# Shaping a nanobody against a COQ10 START domain protein

A phenylalanine stood out in the binding site, its aromatic ring heading a short loop that continued through an arginine and two glycines. It belonged to the target, a coenzyme Q-binding protein COQ10 START domain-containing protein from Actinomycetes. All structures and outcomes described here were computed, and none was tested experimentally.

Target sequence: MTTRVLKVTVPATAAEVIERLADQTAFPSYAEDILSVSADGDAAGAEDGSGGGDGRQAWVLAFRGGTAGWVQDVRRTGPAGEGPHRIAFEQVSGDFQELKGSWTSTDVPGGGSEVAFEISYRTSVPHLAGAIDSAVGHVLVRSAHQVVSAVAGGPVRVTDGHYYLGDPTEHLRQS

Starting nanobody (VHH): QVQLQESGGGLVQAGGSLRLSCAASGNIFSTFSMGWYRQAPGKEREFVAAISFNGITKYADSVKGRFTISRDNAKNTVYLQMNSLKPEDTAVYYCASGLGAYWGQGTQVTVSS

This is the structural model for those sequences.
């Protein structure tokens, strides 16, 4: 089981961030490697506006070694107006042996919010899985950063997960 | 539990065409991405093409415009149409599924100059 985390602070409130994250079908417009997110017709039960993003979705993600495709259940949890706001997701079928994760947003004193993305996944190929896990993990965190930057309402400050946001050799060339 | 079997490899002249097939056992084929990978002697295995469970494709730059991946979920089969073959396409071609969860045994493609 591989776990990846991105934590950021953003100017938008936790409620604003979570409402914007609830429409995952918009994510391909934010992140170039999210090729497709579509409602699964069999389980698109959250078509009213109140559930925003609840239901079942088909995902396709590009990475250097191919594509990853899966169907996931998405559920928004946590009371309205009380923190933390949370969107949880879990694969029900697809390319991973296991995939689950969440977006969490919490208001911070002084304004803005802290947004945490966490994803845990397992692939089934021991030695090749190491290279695939690294490639998929980098794309997942980079895509999450692109998504949260699109919904932030202003500058994003990364507080955790920097390792997965850059070209592995970029620190040698630029810093 | 899932077995993948490639076929359609062989010897071909440069500029020629081949069509590879990969038949999958079992009925879970339609839930997986499928892909083609190749390995030339003394080289690392490299990505060639992938197709998601719902038909979205991706290609390595070296084969774009020459190779086409497709799938037939009714036959549990993925195909690689290879056109305008070059000597540098010579390799063992492997079919794989589920982020590499299942691999075929490989089929040899040899492109003579």
């Amino acid at each position: 089981m591989t776990t990846r985390v991105l934590k950021v602070t953003v100017p938008a409130t936790a409620a604003e961030v979570i409402e914007r994250l609830a429409d995952q079908t918009a994510f391909p417009s934010y992140a170039e490697d999210i090729l497709s997110v579509s409602a699964d017709g069999d389980a698109a039960g959250a078509e009213d506006g109140s559930g925003g993003g609840d239901g079942r979705q088909a995902w396709v993600l590009a990475f250097r070694g191919g594509t990853a495709g899966w169907v996931q259940d998405v559920r928004r949890t946590g009371p309205a107006g009380e923190g933390p706001h949370r969107i949880a997701f879990e694969q029900v079928s697809g390319d991973f042996q296991e995939l689950k994760g969440s977006w969490t947003s919490t208001d911070v004193p002084g304004g803005g919010s802290e947004v945490a993305f966490e994803i845990s996944y397992r692939t089934s190929v021991p030695h090749l899985a190491g290279a695939i896990d690294s490639a998929v993990g980098h794309v997942l965190v980079r895509s999450a950063h692109q998504v949260v930057s699109a919904v932030a309402g202003g500058p994003v400050r990364v507080t955790d997960g920097h390792y997965y946001l850059g070209d592995p050799t970029e620190h040698l060339r630029q810093s | 539990q899932v077995q993948l079997q490639e076929s359609g490899g062989g010897l071909v002249q440069a500029g020629g065409s081949l069509r590879l097939s990969c038949a999958a056992s079992g009925n879970i084929f339609s839930t997986f991405s499928m892909g083609w990978y190749r390995q030339a002697p003394g080289k690392e295995r490299e990505f060639v093409a992938a197709i998601s469970f719902n038909g979205i494709t991706k290609y390595a730059d070296s084969v774009k415009g020459r190779f086409t991946i497709s799938r037939d979920n009714a036959k549990n089969t993925v195909y690689l149409q290879m056109n305008s073959l070059k000597p540098e396409d010579t390799a063992v071609y492997y079919c794989a599924s589920g982020l590499g969860a299942y691999w075929g045994q490989g089929t040899q493609v040899t492109v003579s100059s």

Numbering is sequential along each chain, and residues belong to the binder unless labelled as the target's.

In the starting model, framework residues Y37 and F47 met the target loop F63–G66. S33 hydrogen-bonded to target D95, CDR2 lay across the target's strands, and L99 reached in beside target F63. Each variant was built on the best design so far, called the reference, and compared with it.

## 1. G100T

Once G100T was in the sequence, predicted affinity was higher. This CDR3 glycine had only grazed target V125, whereas threonine hydrogen-bonded to target R64. Nearby, Y37 switched its hydrogen bond from the backbone of target G65 to that of R64, and K58 lost its bond to the backbone of target F63. The added hydroxyl plausibly suited the polar arginine, although the wider adjustments may also have mattered. The variant became the reference.

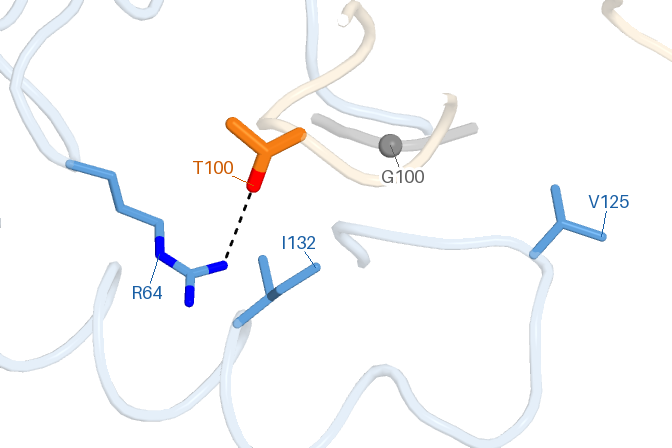
G100T with target R64, V125 and I132, showing the old side chain in gray, the new one in orange and target residues in blue. The close-ups each come from a single predicted structure, whose polar contacts are dashed; the text counts only contacts that most of the models share.

## 2. F32H

After F32H, the binder showed a large predicted loss in affinity relative to the reference. F32, in CDR1, had rested against target G94 and D95; with histidine, the binder could not be placed reliably. The smaller, more polar ring apparently served poorly in this sequence context, and F32 stayed.

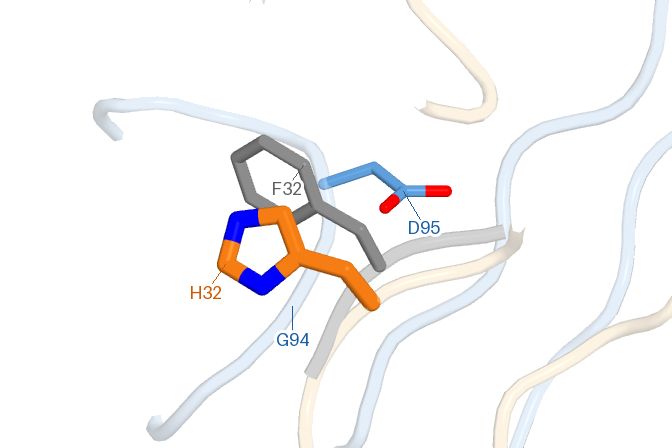
F32H beside target G94 and D95.

## 3. S52G

The complex bearing S52G was predicted to be much looser than the reference complex. S52, in CDR2, had sat against target V60, and the variant had no dependable binding geometry. Glycine removed the side chain and freed the backbone, either of which could have unsettled the loop. Serine was retained.

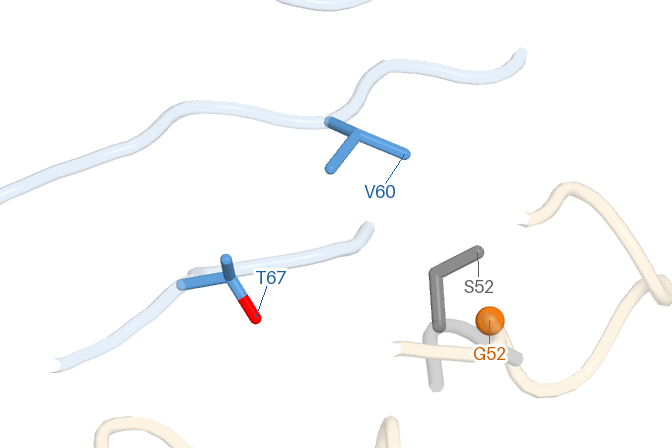
S52G with target V60 and T67.

## 4. L99G

After L99G, the binder was expected to hold the target far more loosely than the reference did. This CDR3 leucine had nestled among target F63, A68, D95, F96 and T123. No trustworthy arrangement emerged for the variant, but glycine presumably left this largely hydrophobic pocket empty. The substitution was dropped.

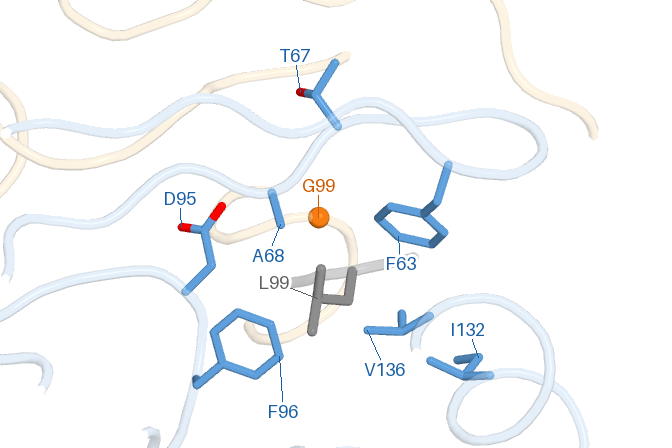
L99G among target F63, T67, A68, D95, F96, I132 and V136.

## 5. F32H+L99P

With F32H+L99P in the sequence, predicted affinity was far lower. The pair altered both the ring against target G94 and D95 and the leucine beside target F63 and F96, leaving the binding mode uncertain. Proline could have distorted CDR3, but F32H alone had already caused a large drop, so proline's share was unknown. Neither was kept.

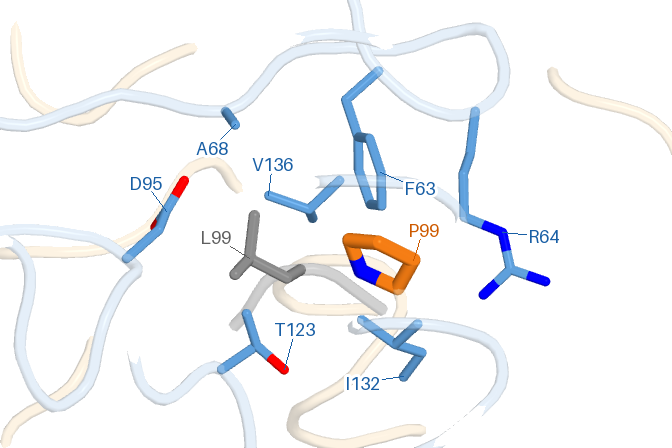
Overlay of L99P with target F63, R64, A68, D95, T123, I132 and V136.

## 6. S33R

S33R brought a large loss in computed affinity relative to the reference. S33, in CDR1, had hydrogen-bonded to target T67, D95 and the G69 backbone. Arginine might seem a natural partner for aspartate, yet no convincing complex resulted. Its long side chain probably could not fit where serine made short-range bonds, and serine remained.

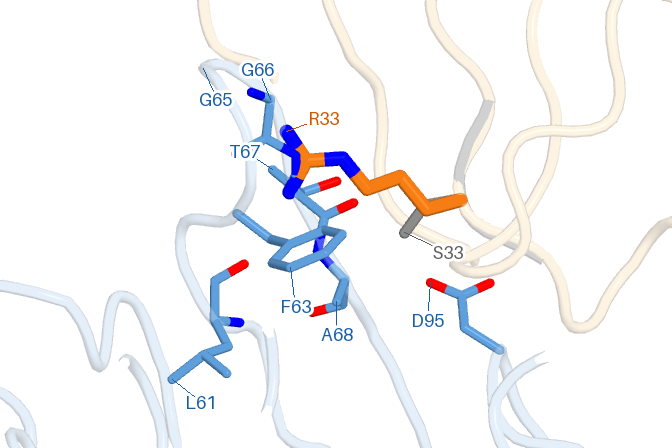
Overlay of S33R with target L61, F63, G65, G66, T67, A68 and D95.

## 7. S52T

The modelled complex bearing S52T was much looser than the reference complex. Threonine preserved the hydroxyl and added only a methyl group at the position facing target V60, yet the binder's placement became unreliable. Together with S52G, this suggested a narrow tolerance for size and shape. Serine again stayed.

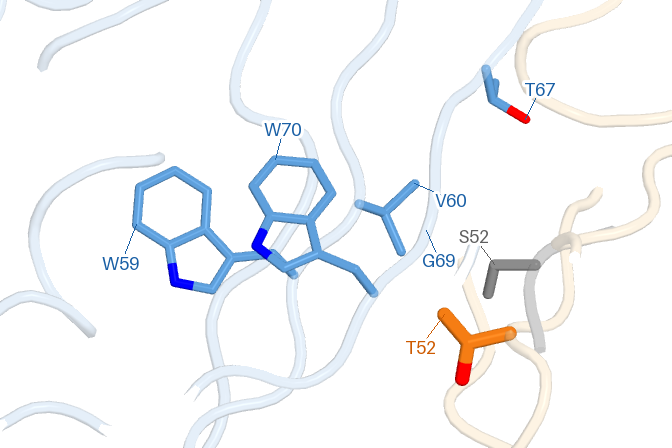
S52T with target W59, V60, T67, G69 and W70.

## 8. S33N+F53Y

After S33N+F53Y, the binder was predicted to grip the target far more loosely than the reference did. S33 had bonded around target D95, while F53, in CDR2, had covered target A58, G69, W70 and V71. The new contacts could not be established. A bulkier amide at 33 or a poorly accommodated hydroxyl at 53 could have been responsible, and both were discarded.

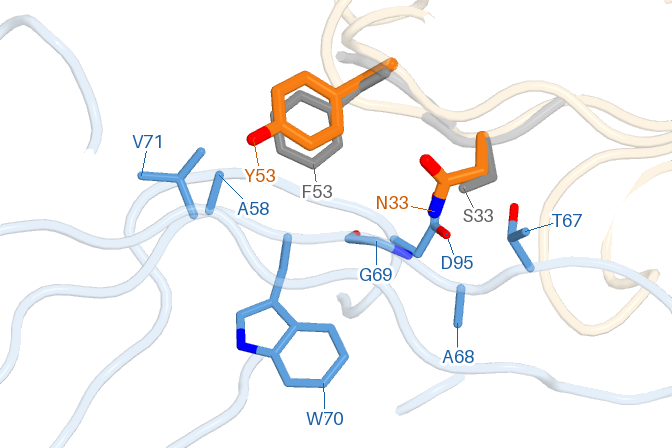
Overlay of S33N+F53Y with target A58, T67, A68, G69, W70, V71 and D95.

## 9. G98F

Once G98F was in place, computed affinity was higher. Glycine at this CDR3 position had scarcely reached target D95, but phenylalanine lay against target F63 and G65. Y37 regained its bond to the target G65 backbone and I56 met target L35, while F32 eased away from target D95. The ring probably helped by covering the loop's aromatic side chain and exposed backbone. G98F joined G100T in the reference.

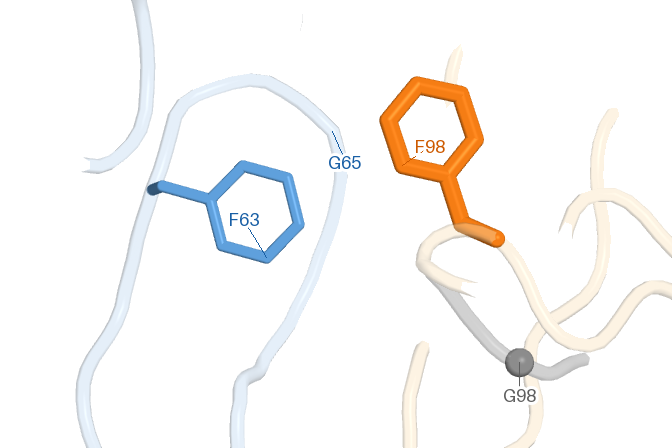
Overlay of G98F with target F63 and G65.

## 10. I51F

After I51F, the binder showed a large predicted loss in affinity. I51, in CDR2, had only brushed target T67, and phenylalanine found no lasting partner on the target. S33 lost its hydrogen bonds to target T67, although it gained one to the target G69 backbone. The larger ring may have acted indirectly by reshaping the binder's loops. Isoleucine was retained.

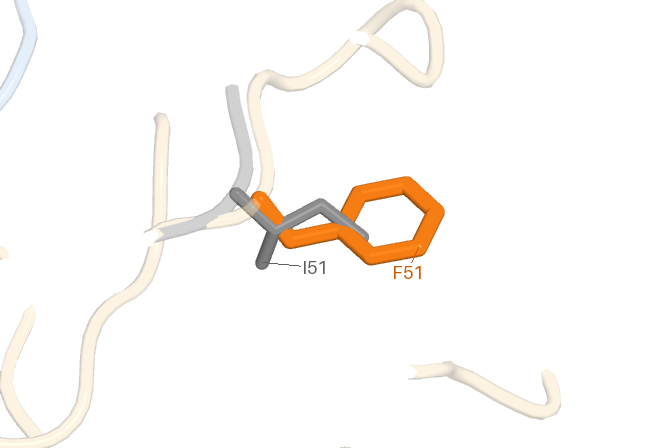
I51F, with no target residue near enough to be drawn.

## 11. F32K+F98N

The complex bearing F32K+F98N was expected to be much looser than the reference complex. K32 leaned on target G94 and hydrogen-bonded to its backbone, where F32 had made only glancing contact. N98, however, hardly reached target F63 and G65. Losing the aromatic cover plausibly outweighed the new bond, though neither substitution was tried alone. The reference stood.

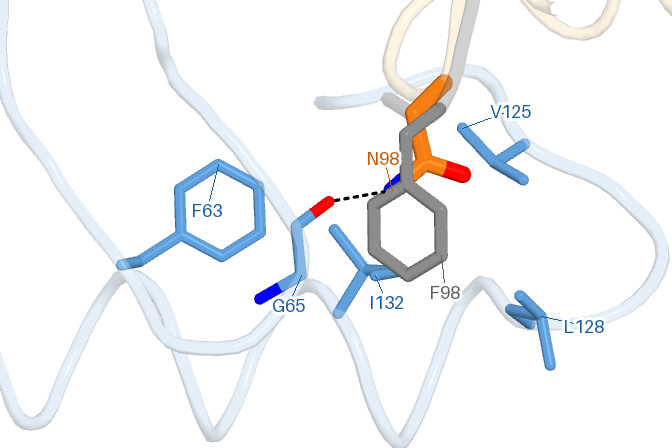
F98N with target F63, G65, V125, L128 and I132.

## 12. F32H+L99F

After F32H+L99F, the binder was predicted to hold the target more tightly than the reference did. F99 preserved leucine's contacts with target F63, A68 and D95 and extended to target F96 and I132. H32 settled against target D95, which F32 had by then only skimmed.

Fuller occupation of the hydrophobic pocket was an attractive explanation, but L99F was never isolated. Histidine had fared badly before F98 and F99 were present, so its effect seemed to depend on context. Both substitutions entered the reference.

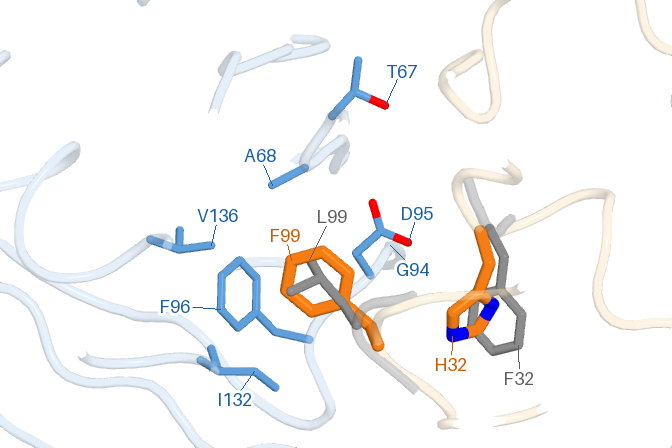
F32H+L99F with target T67, A68, G94, D95, F96, I132 and V136.

## 13. T31N

With T31N in the sequence, predicted affinity was essentially unchanged. Threonine and asparagine alike made only marginal contact with target G94 and D95. This CDR1 position probably lay too near the rim for an exchange of small polar residues to matter, and T31 stayed.

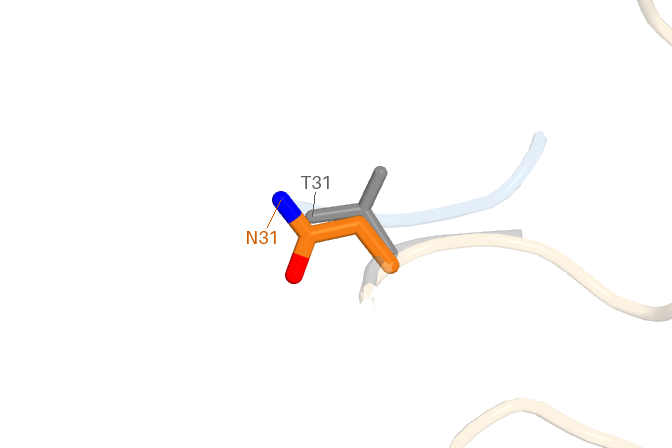
T31N, with no target residue within drawing distance.

## 14. I56Y+K58H

I56Y+K58H produced a large loss in modelled affinity relative to the reference. In CDR2, I56 had fitted against target L35, S36 and V60, while K58 had run along target A62 and G66 and bonded to the target F63 backbone. The variant could not be positioned with confidence. Rigid rings may have suited these surfaces less well than compact isoleucine and flexible lysine, but the two effects could not be separated. Neither was adopted.

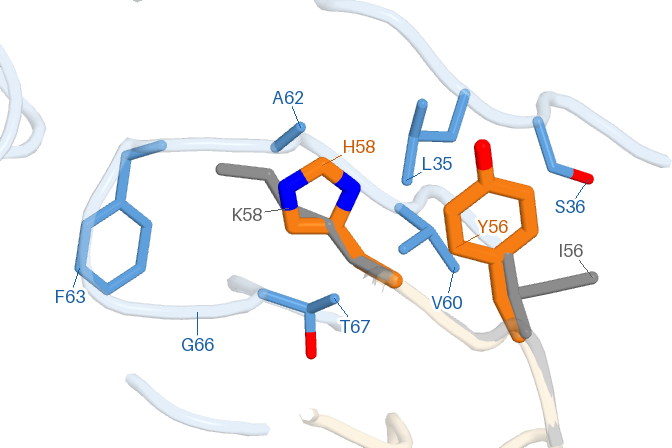
Overlay of I56Y+K58H with target L35, S36, V60, A62, F63, G66 and T67.

## 15. T57G

The complex bearing T57G was predicted to be about as tight as the reference complex. With either residue, this CDR2 position only grazed target L35, so the threonine side chain apparently contributed little. The substitution was not carried forward.

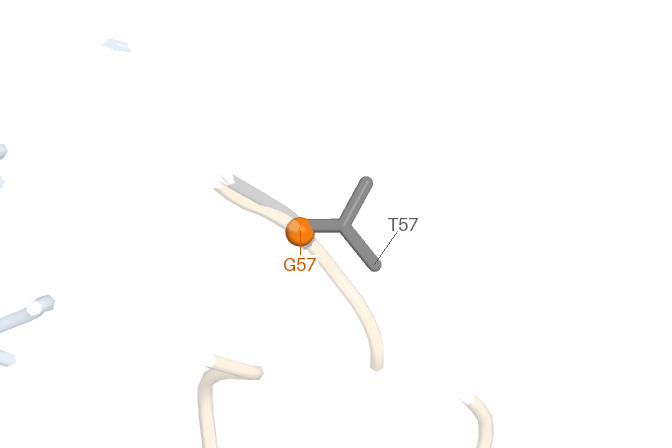
T57G, with no target residue close enough to appear.

## What the predictions favored

The best design overall carried F32H+G98F+L99F+G100T. It was predicted to bind far better than the starting nanobody, and its interface was modelled with confidence.

Its sequence: QVQLQESGGGLVQAGGSLRLSCAASGNIFSTHSMGWYRQAPGKEREFVAAISFNGITKYADSVKGRFTISRDNAKNTVYLQMNSLKPEDTAVYYCASFFTAYWGQGTQVTVSS

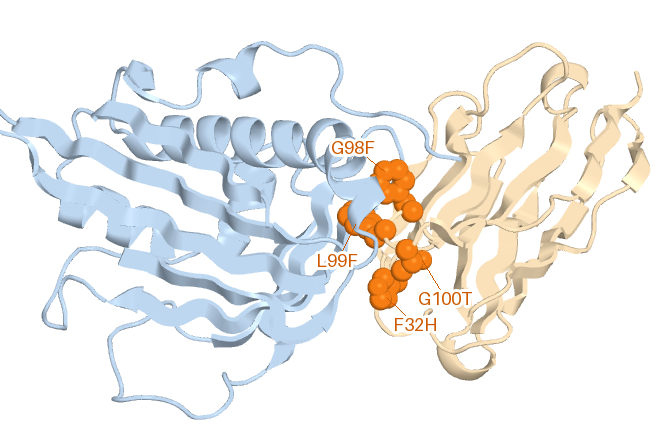
The whole final complex, with the target in pale blue, the binder in pale orange and side chains that differ from the start as orange spheres.

The predictions favored aromatic bulk in CDR3 around target F63. F98 contacted target F63 and I132, and F99 occupied the pocket formed by those residues with target A68, D95 and F96. Threonine was preferred to glycine at 100, although its bond to target R64 was not among the final contacts.

Elsewhere they favored a precise fit: a small hydroxyl at 33 for target T67 and D95, and serine at 52 against target V60. The best design also kept hydrophobic F53 and I56 on the target's strands and K58 on its loop, though these were varied only in pairs. Y37, F47 and A50 met the target's loop glycines and were never varied. Histidine at 32 was favored only alongside F98 and F99, while 31 and 57 tolerated the changes tried.

The predictions argued against emptying the pocket at 99, enlarging 33, resizing 52 or placing a ring at 51, a position that mattered despite having almost no contact with the target.